# Reshaping an antibody interface with a Variovorax NUDIX hydrolase

A phenylalanine on a β-strand marked the site on this Variovorax NUDIX hydrolase, offering an antibody Fv a nonpolar surface near an acidic loop.

Target: MSISDDTWPFSDAPNVACFTVRSIMNEAAPILLVFHDEDDGAWQMLPGGGADASEAMIVGLKQLVQLDETLVELANLPLGWFARREDKNSPWISRPRAEFPAD

Starting Fv: VH: QVQLVQSGAEVKKPGSSVKVSCKASGGGGVPLGISWVRQAPGQGLEYLGYIGFVIDTVRYNQKFKGRVTITADKSTSTAYMELSSLRSEDTAVYYCARGTGGESPHAGLAYWGQGTMVTVSS VL: DVVMTQSPLSLPVTLGQPASISCRSSQSLLDSDGNTYLYWFQQRPGQSPRRLIYKVSNRASGVPDRFSGSGSGTDFTLKISRVEAEDVGVYYCMQSLEYPLTFGQGTKLEIK

Folding the sequences together gives this model.
Amino acid sequence: MSISDDTWPFSDAPNVACFTVRSIMNEAAPILLVFHDEDDGAWQMLPGGGADASEAMIVGLKQLVQLDETLVELANLPLGWFARREDKNSPWISRPRAEFPAD
Amino acid sequence: QVQLVQSGAEVKKPGSSVKVSCKASGGGGVPLGISWVRQAPGQGLEYLGYIGFVIDTVRYNQKFKGRVTITADKSTSTAYMELSSLRSEDTAVYYCARGTGGESPHAGLAYWGQGTMVTVSS
Amino acid sequence: DVVMTQSPLSLPVTLGQPASISCRSSQSLLDSDGNTYLYWFQQRPGQSPRRLIYKVSNRASGVPDRFSGSGSGTDFTLKISRVEAEDVGVYYCMQSLEYPLTFGQGTKLEIK
Repeated sequence: MSISDDTWPFSDAPNVACFTVRSIMNEAAPILLVFHDEDDGAWQMLPGGGADASEAMIVGLKQLVQLDETLVELANLPLGWFARREDKNSPWISRPRAEFPAD
Repeated sequence: QVQLVQSGAEVKKPGSSVKVSCKASGGGGVPLGISWVRQAPGQGLEYLGYIGFVIDTVRYNQKFKGRVTITADKSTSTAYMELSSLRSEDTAVYYCARGTGGESPHAGLAYWGQGTMVTVSS
Repeated sequence: DVVMTQSPLSLPVTLGQPASISCRSSQSLLDSDGNTYLYWFQQRPGQSPRRLIYKVSNRASGVPDRFSGSGSGTDFTLKISRVEAEDVGVYYCMQSLEYPLTFGQGTKLEIK
């Protein structure tokens, strides 16, 4: 609704490449885990469980925001941080990546 | 905790090959690529190459062109580095390393494996 | 290849005193994206390298604030404000602007 080029909240361009997984894009799995990489500013948008590289795919940032507009709340997520939530109706909780729980 | 676990030490004869493995796990994200670096005894660090798991990119330091082969098994998040036509000067500890989550040969090697000693002697 | 030159190569330091390590690159490490791709690593005896500083001045997670990096272009410095016993090891600078990635020769820090 309100997400357009004029209201785009990310410093990244809407078409910047982001990493995600087929279960999100093809099977409607909810986005529950987000990383904003400290090395190169890349984004990963994940369903919360572990995923391996064979499931990974690249899509544009805007495409993911259109799937889940709560991602705009993370536009200011610092480099080297992650955000996690319990389910799609829960608030995002953000922490430095070093605090990511051991599996 | 990101972990990179490498295969065990190897003793090889000149002219043979060695293949070292590196399994990435932990940290919650998807590992996107692995770099390889070696260190001869008492010497500095030398970059060998990189493999990207998603963008399917393999890059080699030209110094090793024709002798090094880097491959991966994406389903196990495992990279392999094979060095052929071994010489005594290839005796070194071989490390795998990765960036924090980017998939670039230019990523800043944030996490390192424990190293694999390869000894080449007659 | 970009040549990375460190000085000094050997650095004996008294506990509690500051230490400074210089790294010079054969070309500017500033990229068109505005980032400068210069990194510092610590290798303690018998261990794998550990990243200390990324992109000139950013401390990696878990690195004490007594470590700081500075510099621009071709000249860079790692500083330790007060050396502790656990700081013994070899320190390397690295560039990742140009392929292949290249490292300085290393600076061995020892307690005198």

All structures and binding outcomes here were computed, and none was measured. Numbering runs sequentially along each chain rather than following an antibody scheme. Each mutant was compared with the reference, the best design up to that point.

## Heavy-chain Gly27 to Trp, Gly99 to Tyr, Gly101 to Tyr and Gly108 to Arg

Replacing these four glycines greatly reduced predicted binding, and no reliable pose emerged. In CDR-H3, the Gly101 backbone had hydrogen-bonded to target Asp37 and Gln44, while the other three only grazed the target. Bulky side chains may have crowded the loops.

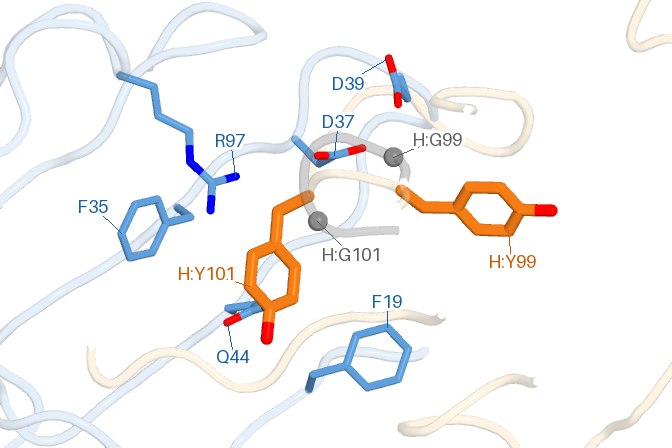
Heavy-chain Gly101 to Tyr and Gly99 to Tyr near target Asp37, Asp39 and Gln44, with old side chains gray, new ones orange and target residues blue. The close-ups each come from a single predicted structure, whose polar contacts are dashed; the text follows the consensus of the predictions, so the two can differ.

## Heavy-chain Ile55 to Leu and Gly101 to Ala

This pair ranked far lower and could not be placed with confidence. Ile55 in CDR-H2 had rested against target Ile58. Even a methyl group might disturb the backbone bonds of heavy-chain Gly101, although the leucine could share the blame.

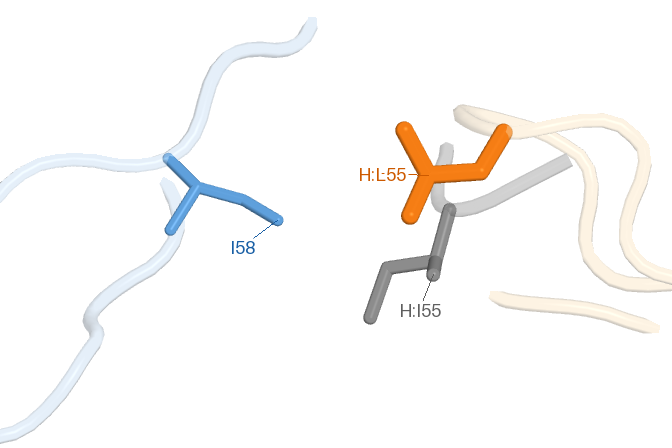
Heavy-chain Ile55 to Leu beside target Ile58.

## Heavy-chain Gly27 to Leu, Gly28 to Met and Gly101 to Lys; light-chain Tyr54 to Arg

The mutant scored far below the reference, with an uncertain pose. The two CDR-H1 glycines had skimmed target Phe35 and Phe100, and light-chain Tyr54 had leaned on target Glu38. A third failure involving heavy-chain Gly101 suggested a need for glycine there, without isolating it.

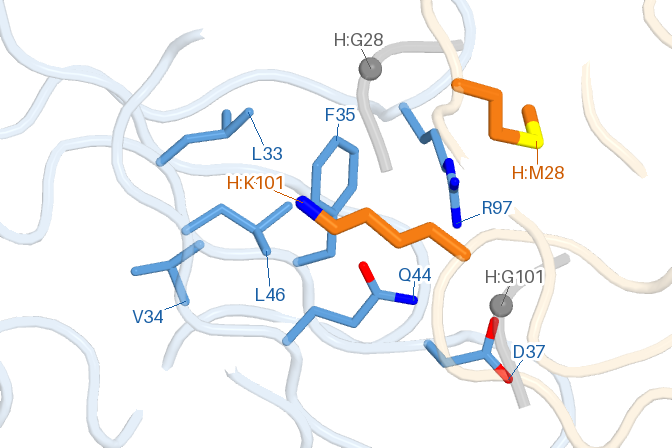
Heavy-chain Gly101 to Lys and Gly28 to Met near target Phe35, Asp37 and Gln44.

## Heavy-chain Gly102 to Glu, Gly108 to Pro and Tyr111 to Phe; light-chain Tyr54 to Val

The modelled interface deteriorated sharply, leaving no dependable structure. Heavy-chain Gly102 had lain near target Asp37 and Asp40, which might repel a glutamate. Proline may also have distorted CDR-H3.

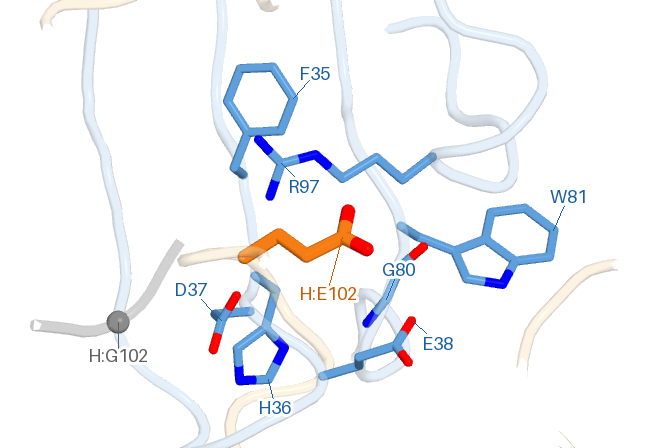
Heavy-chain Gly102 to Glu near target Asp37 and Glu38.

## Heavy-chain Gly28 to Ile, Ala107 to Phe and Tyr111 to Glu; light-chain Tyr54 to Lys

This combination was predicted to bind much worse, and its placement was doubtful. The three heavy-chain residues had made only marginal contact, whereas the light-chain tyrosine had packed against target Glu38. The contacts did not reveal a cause.

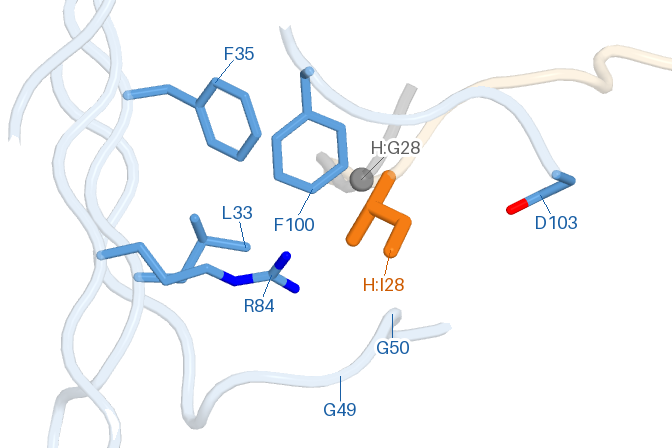
Heavy-chain Gly28 to Ile near target Leu33, Phe35 and Phe100.

## Heavy-chain Leu32 to Ile, Phe53 to Trp, Arg98 to Ser and Gly108 to Asp

These substitutions ranked far lower, without a credible pose. Removing heavy-chain Arg98 should have eased repulsion from target Arg97. Any benefit was perhaps outweighed by an aspartate near target Asp39, or by altered packing against target Phe19 and Ala53.

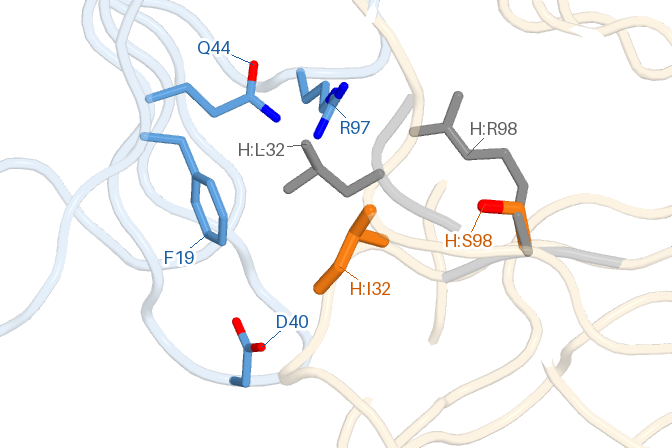
Heavy-chain Leu32 to Ile and Arg98 to Ser with target Phe19 and Arg97.

## Heavy-chain Gly29 to Ser and Val30 to Ile

Predicted binding improved with this CDR-H1 pair, which became the reference. Where glycine had only brushed the surface, serine met target Phe35 and hydrogen-bonded to target Arg97. Isoleucine kept valine's backbone bond to target Gln44 and its packing against target Leu46, Ala51 and Ala53. The new bond, fuller nonpolar packing or both could explain the gain.

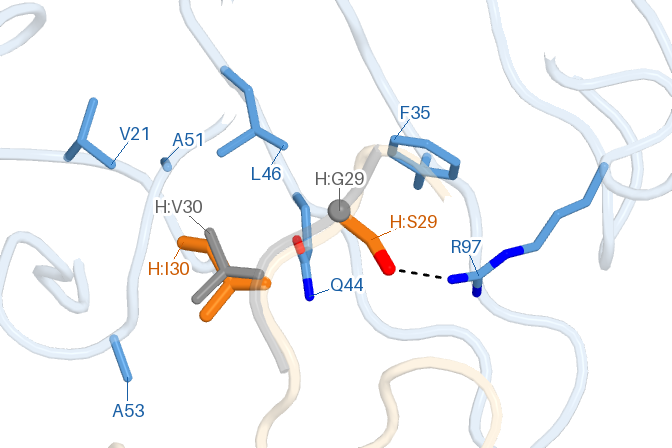
Heavy-chain Val30 to Ile and Gly29 to Ser with target Phe35, Leu46 and Arg97.

## Heavy-chain Gly27 to Val; light-chain Lys55 to Asn

The pair scored far below the new reference. Valine gained packing against target Phe100, but the shorter, neutral asparagine lost lysine's hydrogen bond to the target Asp39 backbone. Heavy-chain Thr100 also lost bonds to target Asp37 and Arg97, so polar losses probably dominated.

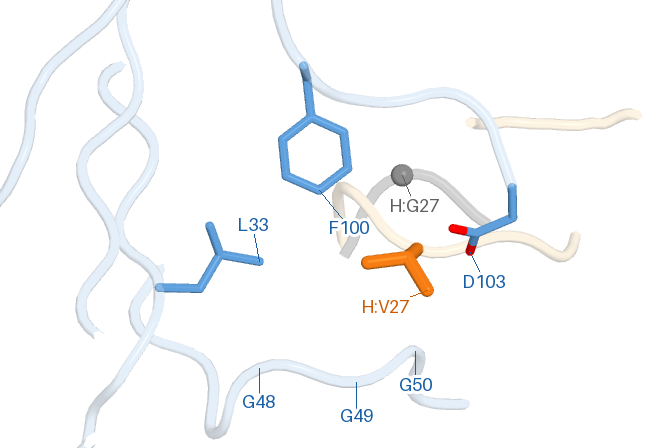
Heavy-chain Gly27 to Val near target Leu33 and Phe100.

## Heavy-chain Thr100 to Ser and Glu103 to Tyr

This CDR-H3 mutant ranked higher, and both substitutions were carried forward. Serine kept threonine's bonds to target Asp37 and Arg97 but gave up those to Asp39. Tyrosine retained a backbone bond to target Asp40, added one to the backbone of target Ala17, and lay against target Ala17, Phe19, Asp40 and Ala42. Trading a negative charge for a ring plausibly suited this border between acidic and nonpolar surfaces.

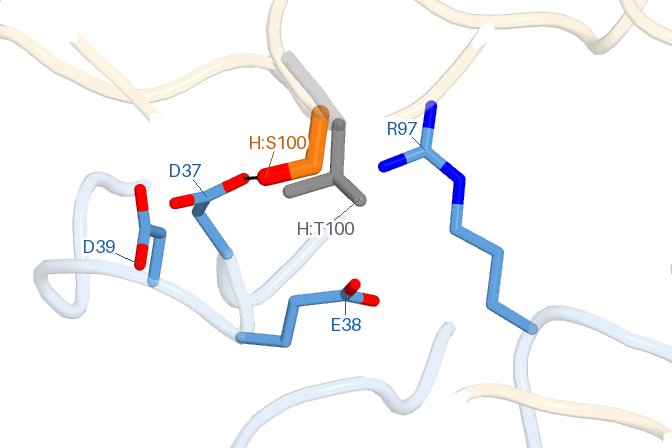
Heavy-chain Thr100 to Ser among target Asp37, Glu38, Asp39 and Arg97.

## Heavy-chain Gly28 to Phe, Ser29 to Ile, Leu32 to Gln and Ser104 to Arg

Predicted binding fell steeply. Phenylalanine added packing against target Leu33 and Phe100, as did arginine against target Asp40. However, serine's bond to target Arg97 disappeared, and polar glutamine replaced leucine against target Phe19, possibly a poor match for that ring.

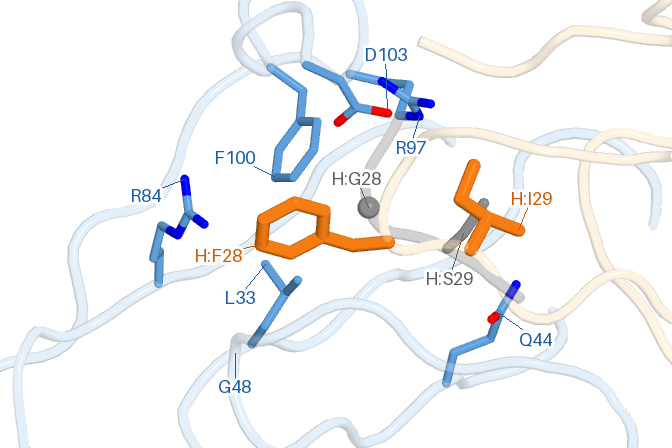
Heavy-chain Gly28 to Phe and Ser29 to Ile near target Leu33, Arg97 and Phe100.

## Heavy-chain Leu32 to Val and Ser100 to Arg

The mutant ranked far lower. Valine still reached target Phe19. Arginine formed a salt bridge with target Glu38, but sacrificed serine's bond to target Asp37 and approached the positive target Arg97. Light-chain Lys55 also lost its hold on target Asp39, suggesting that the long side chain disrupted the polar network.

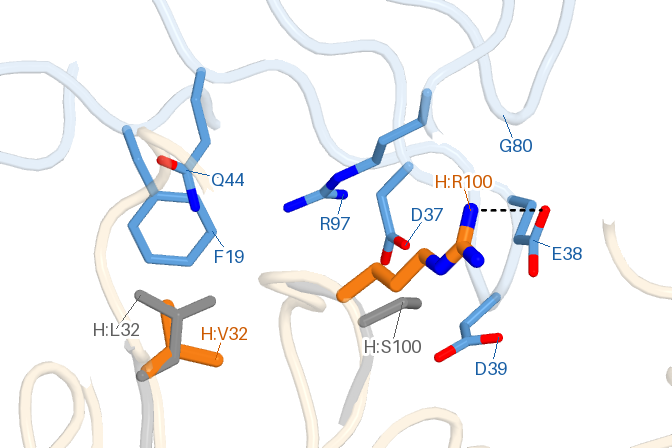
Heavy-chain Ser100 to Arg and Leu32 to Val with target Phe19, Glu38 and Arg97.

## Heavy-chain Pro31 to Val, Phe53 to Leu and Ala107 to Ser; light-chain Tyr99 to Phe

The modelled interface improved, making this the reference. Direct contacts did not explain why: leucine and serine made less contact with target Ala53 and Asp39, respectively, valine stayed peripheral, and the light-chain position had no stable partner. The effect may have been indirect, since heavy-chain Ile30 gained contact with target Asp52, and heavy-chain Lys74 with target Ala53.

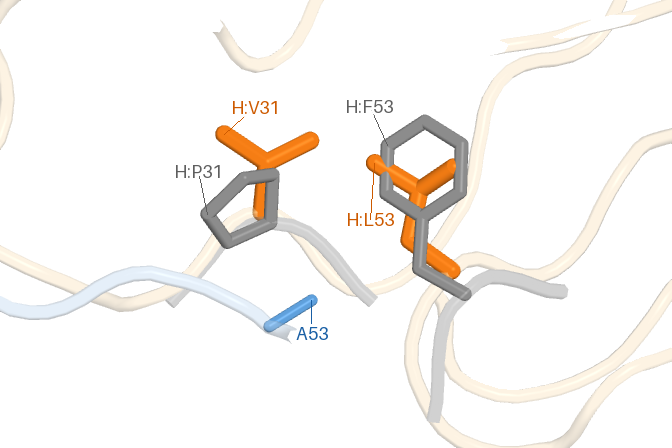
Heavy-chain Phe53 to Leu and Pro31 to Val near target Ala53.

## Heavy-chain Ile30 to Gln and Tyr103 to Ile

This pair was predicted to bind far worse. Glutamine kept the backbone bond to target Gln44 and touched target Phe19, but left the patch formed by target Leu46 and Ala51 to Ala53. Because the new CDR-H3 isoleucine still packed broadly, that vacated patch seemed the likelier cause.

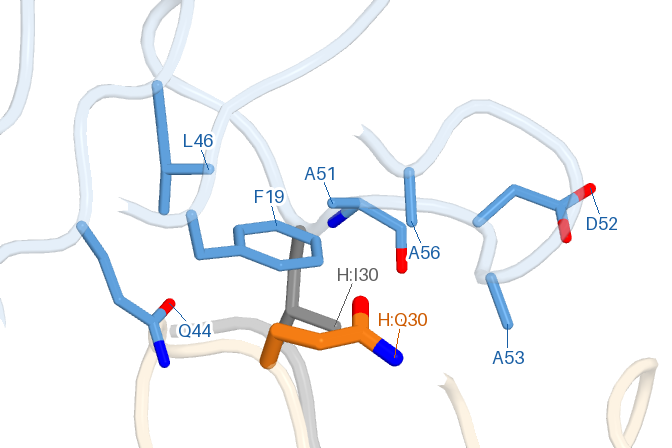
Heavy-chain Ile30 to Gln with target Phe19, Gln44 and Leu46.

## Heavy-chain Ile30 to Tyr, Val54 to Trp and Ser100 to Tyr; light-chain Lys55 to Glu

The combination scored far below the reference and gave no trustworthy pose. Three large rings may have overfilled occupied sites, including that of heavy-chain Val54 against target Phe19, Ala56 and Ile58. Glutamate also risked repulsion from target Asp39.

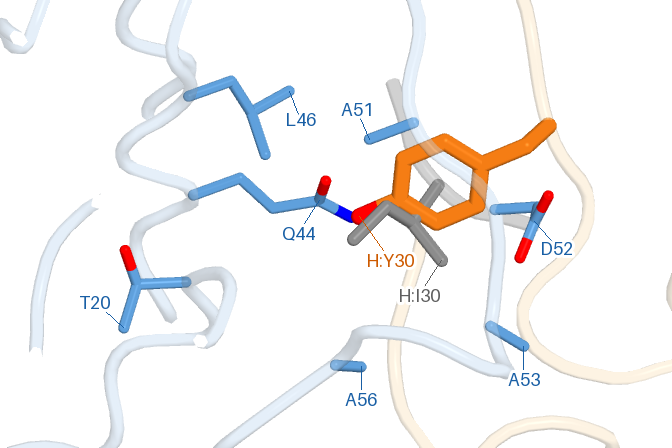
Heavy-chain Ile30 to Tyr near target Leu46, Ala51 and Ala53.

## Heavy-chain Gly28 to Ala, Ser29 to Lys and Tyr103 to Arg; light-chain Tyr39 to Phe

Predicted binding was greatly reduced, despite new salt bridges from lysine to target Asp37 and from arginine to target Asp40. Lysine put a like charge beside target Arg97, where serine had hydrogen-bonded. Removing the light-chain hydroxyl erased a bond to target Asp39, and packing there vanished too. These costs may have outweighed the bridges.

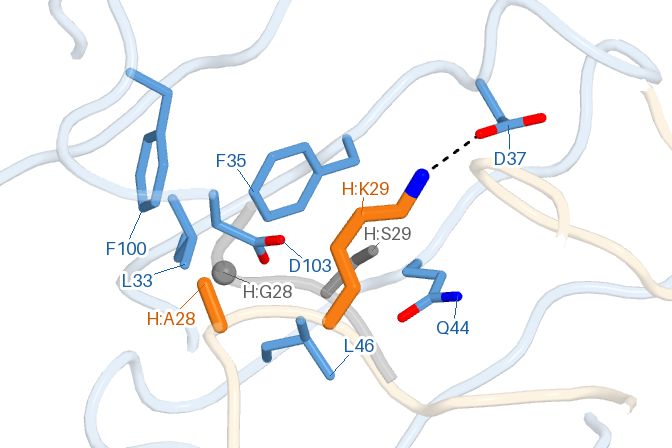
Heavy-chain Ser29 to Lys and Gly28 to Ala near target Phe35, Asp37 and Phe100.

## Heavy-chain Ser29 to Ile and Leu32 to Val

Predicted binding was essentially unchanged, so the reference stayed. Packing against target Phe35 and Phe19 survived, and added CDR-H3 backbone bonds perhaps offset the lost bond to target Arg97. The earlier setbacks involving these substitutions therefore probably owed more to the accompanying changes.

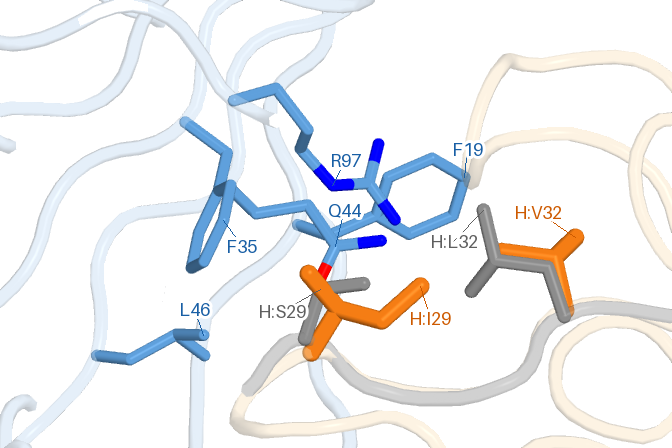
Heavy-chain Ser29 to Ile and Leu32 to Val with target Phe19, Phe35 and Arg97.

## Heavy-chain Ile30 to Leu, Val54 to Leu and Ile55 to Ser; light-chain Ser61 to Glu

This mutant ranked lower. Both leucines preserved most of the earlier packing, and glutamate reached target Ala98. Serine, however, lost isoleucine's nonpolar contact with target Ile58, a plausible source of the decline.

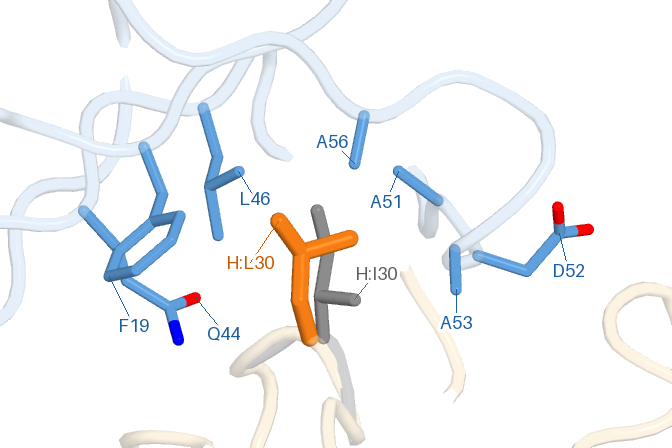
Heavy-chain Ile30 to Leu with target Gln44, Leu46 and Ala51.

## The resulting design

The best design combined heavy-chain Gly29 to Ser, Val30 to Ile, Pro31 to Val, Phe53 to Leu, Thr100 to Ser, Glu103 to Tyr and Ala107 to Ser with light-chain Tyr99 to Phe. It was predicted to bind far better than the starting Fv, with a confidently modelled interface.

Final Fv: VH: QVQLVQSGAEVKKPGSSVKVSCKASGGGSIVLGISWVRQAPGQGLEYLGYIGLVIDTVRYNQKFKGRVTITADKSTSTAYMELSSLRSEDTAVYYCARGSGGYSPHSGLAYWGQGTMVTVSS VL: DVVMTQSPLSLPVTLGQPASISCRSSQSLLDSDGNTYLYWFQQRPGQSPRRLIYKVSNRASGVPDRFSGSGSGTDFTLKISRVEAEDVGVYYCMQSLEFPLTFGQGTKLEIK

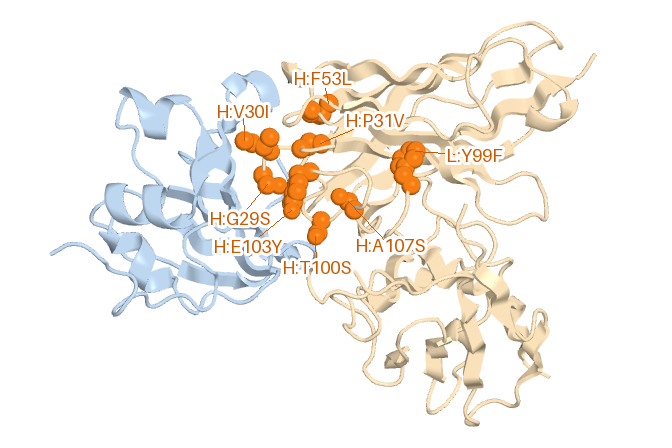
The final complex, with the target pale blue, the Fv pale orange and substituted side chains as orange spheres.

## What the predictions favored

On the nonpolar surface, the predictions favored aliphatic heavy-chain residues: Ile30 against target Leu46, Leu32 or valine against target Phe19, and Val54 and Ile55 against target Ile58. Heavy-chain Tyr103 linked target Phe19 to the acidic loop.

Around that loop, they favored small residues and hydrogen bonds. Heavy-chain Ser29, Ser100 and Gly101 engaged target Asp37 or Arg97, although position 29 also tolerated isoleucine. Light-chain Tyr39 and Lys55 held target Asp39, while light-chain Arg51 and Tyr54 met target Glu38.

The predictions argued against enlarging the CDR-H1 and CDR-H3 glycines that remained, putting polar residues on the nonpolar patch, or adding positive charge near target Arg97 for the sake of a salt bridge. Since every mutant carried several substitutions, these preferences for individual positions remain inferences.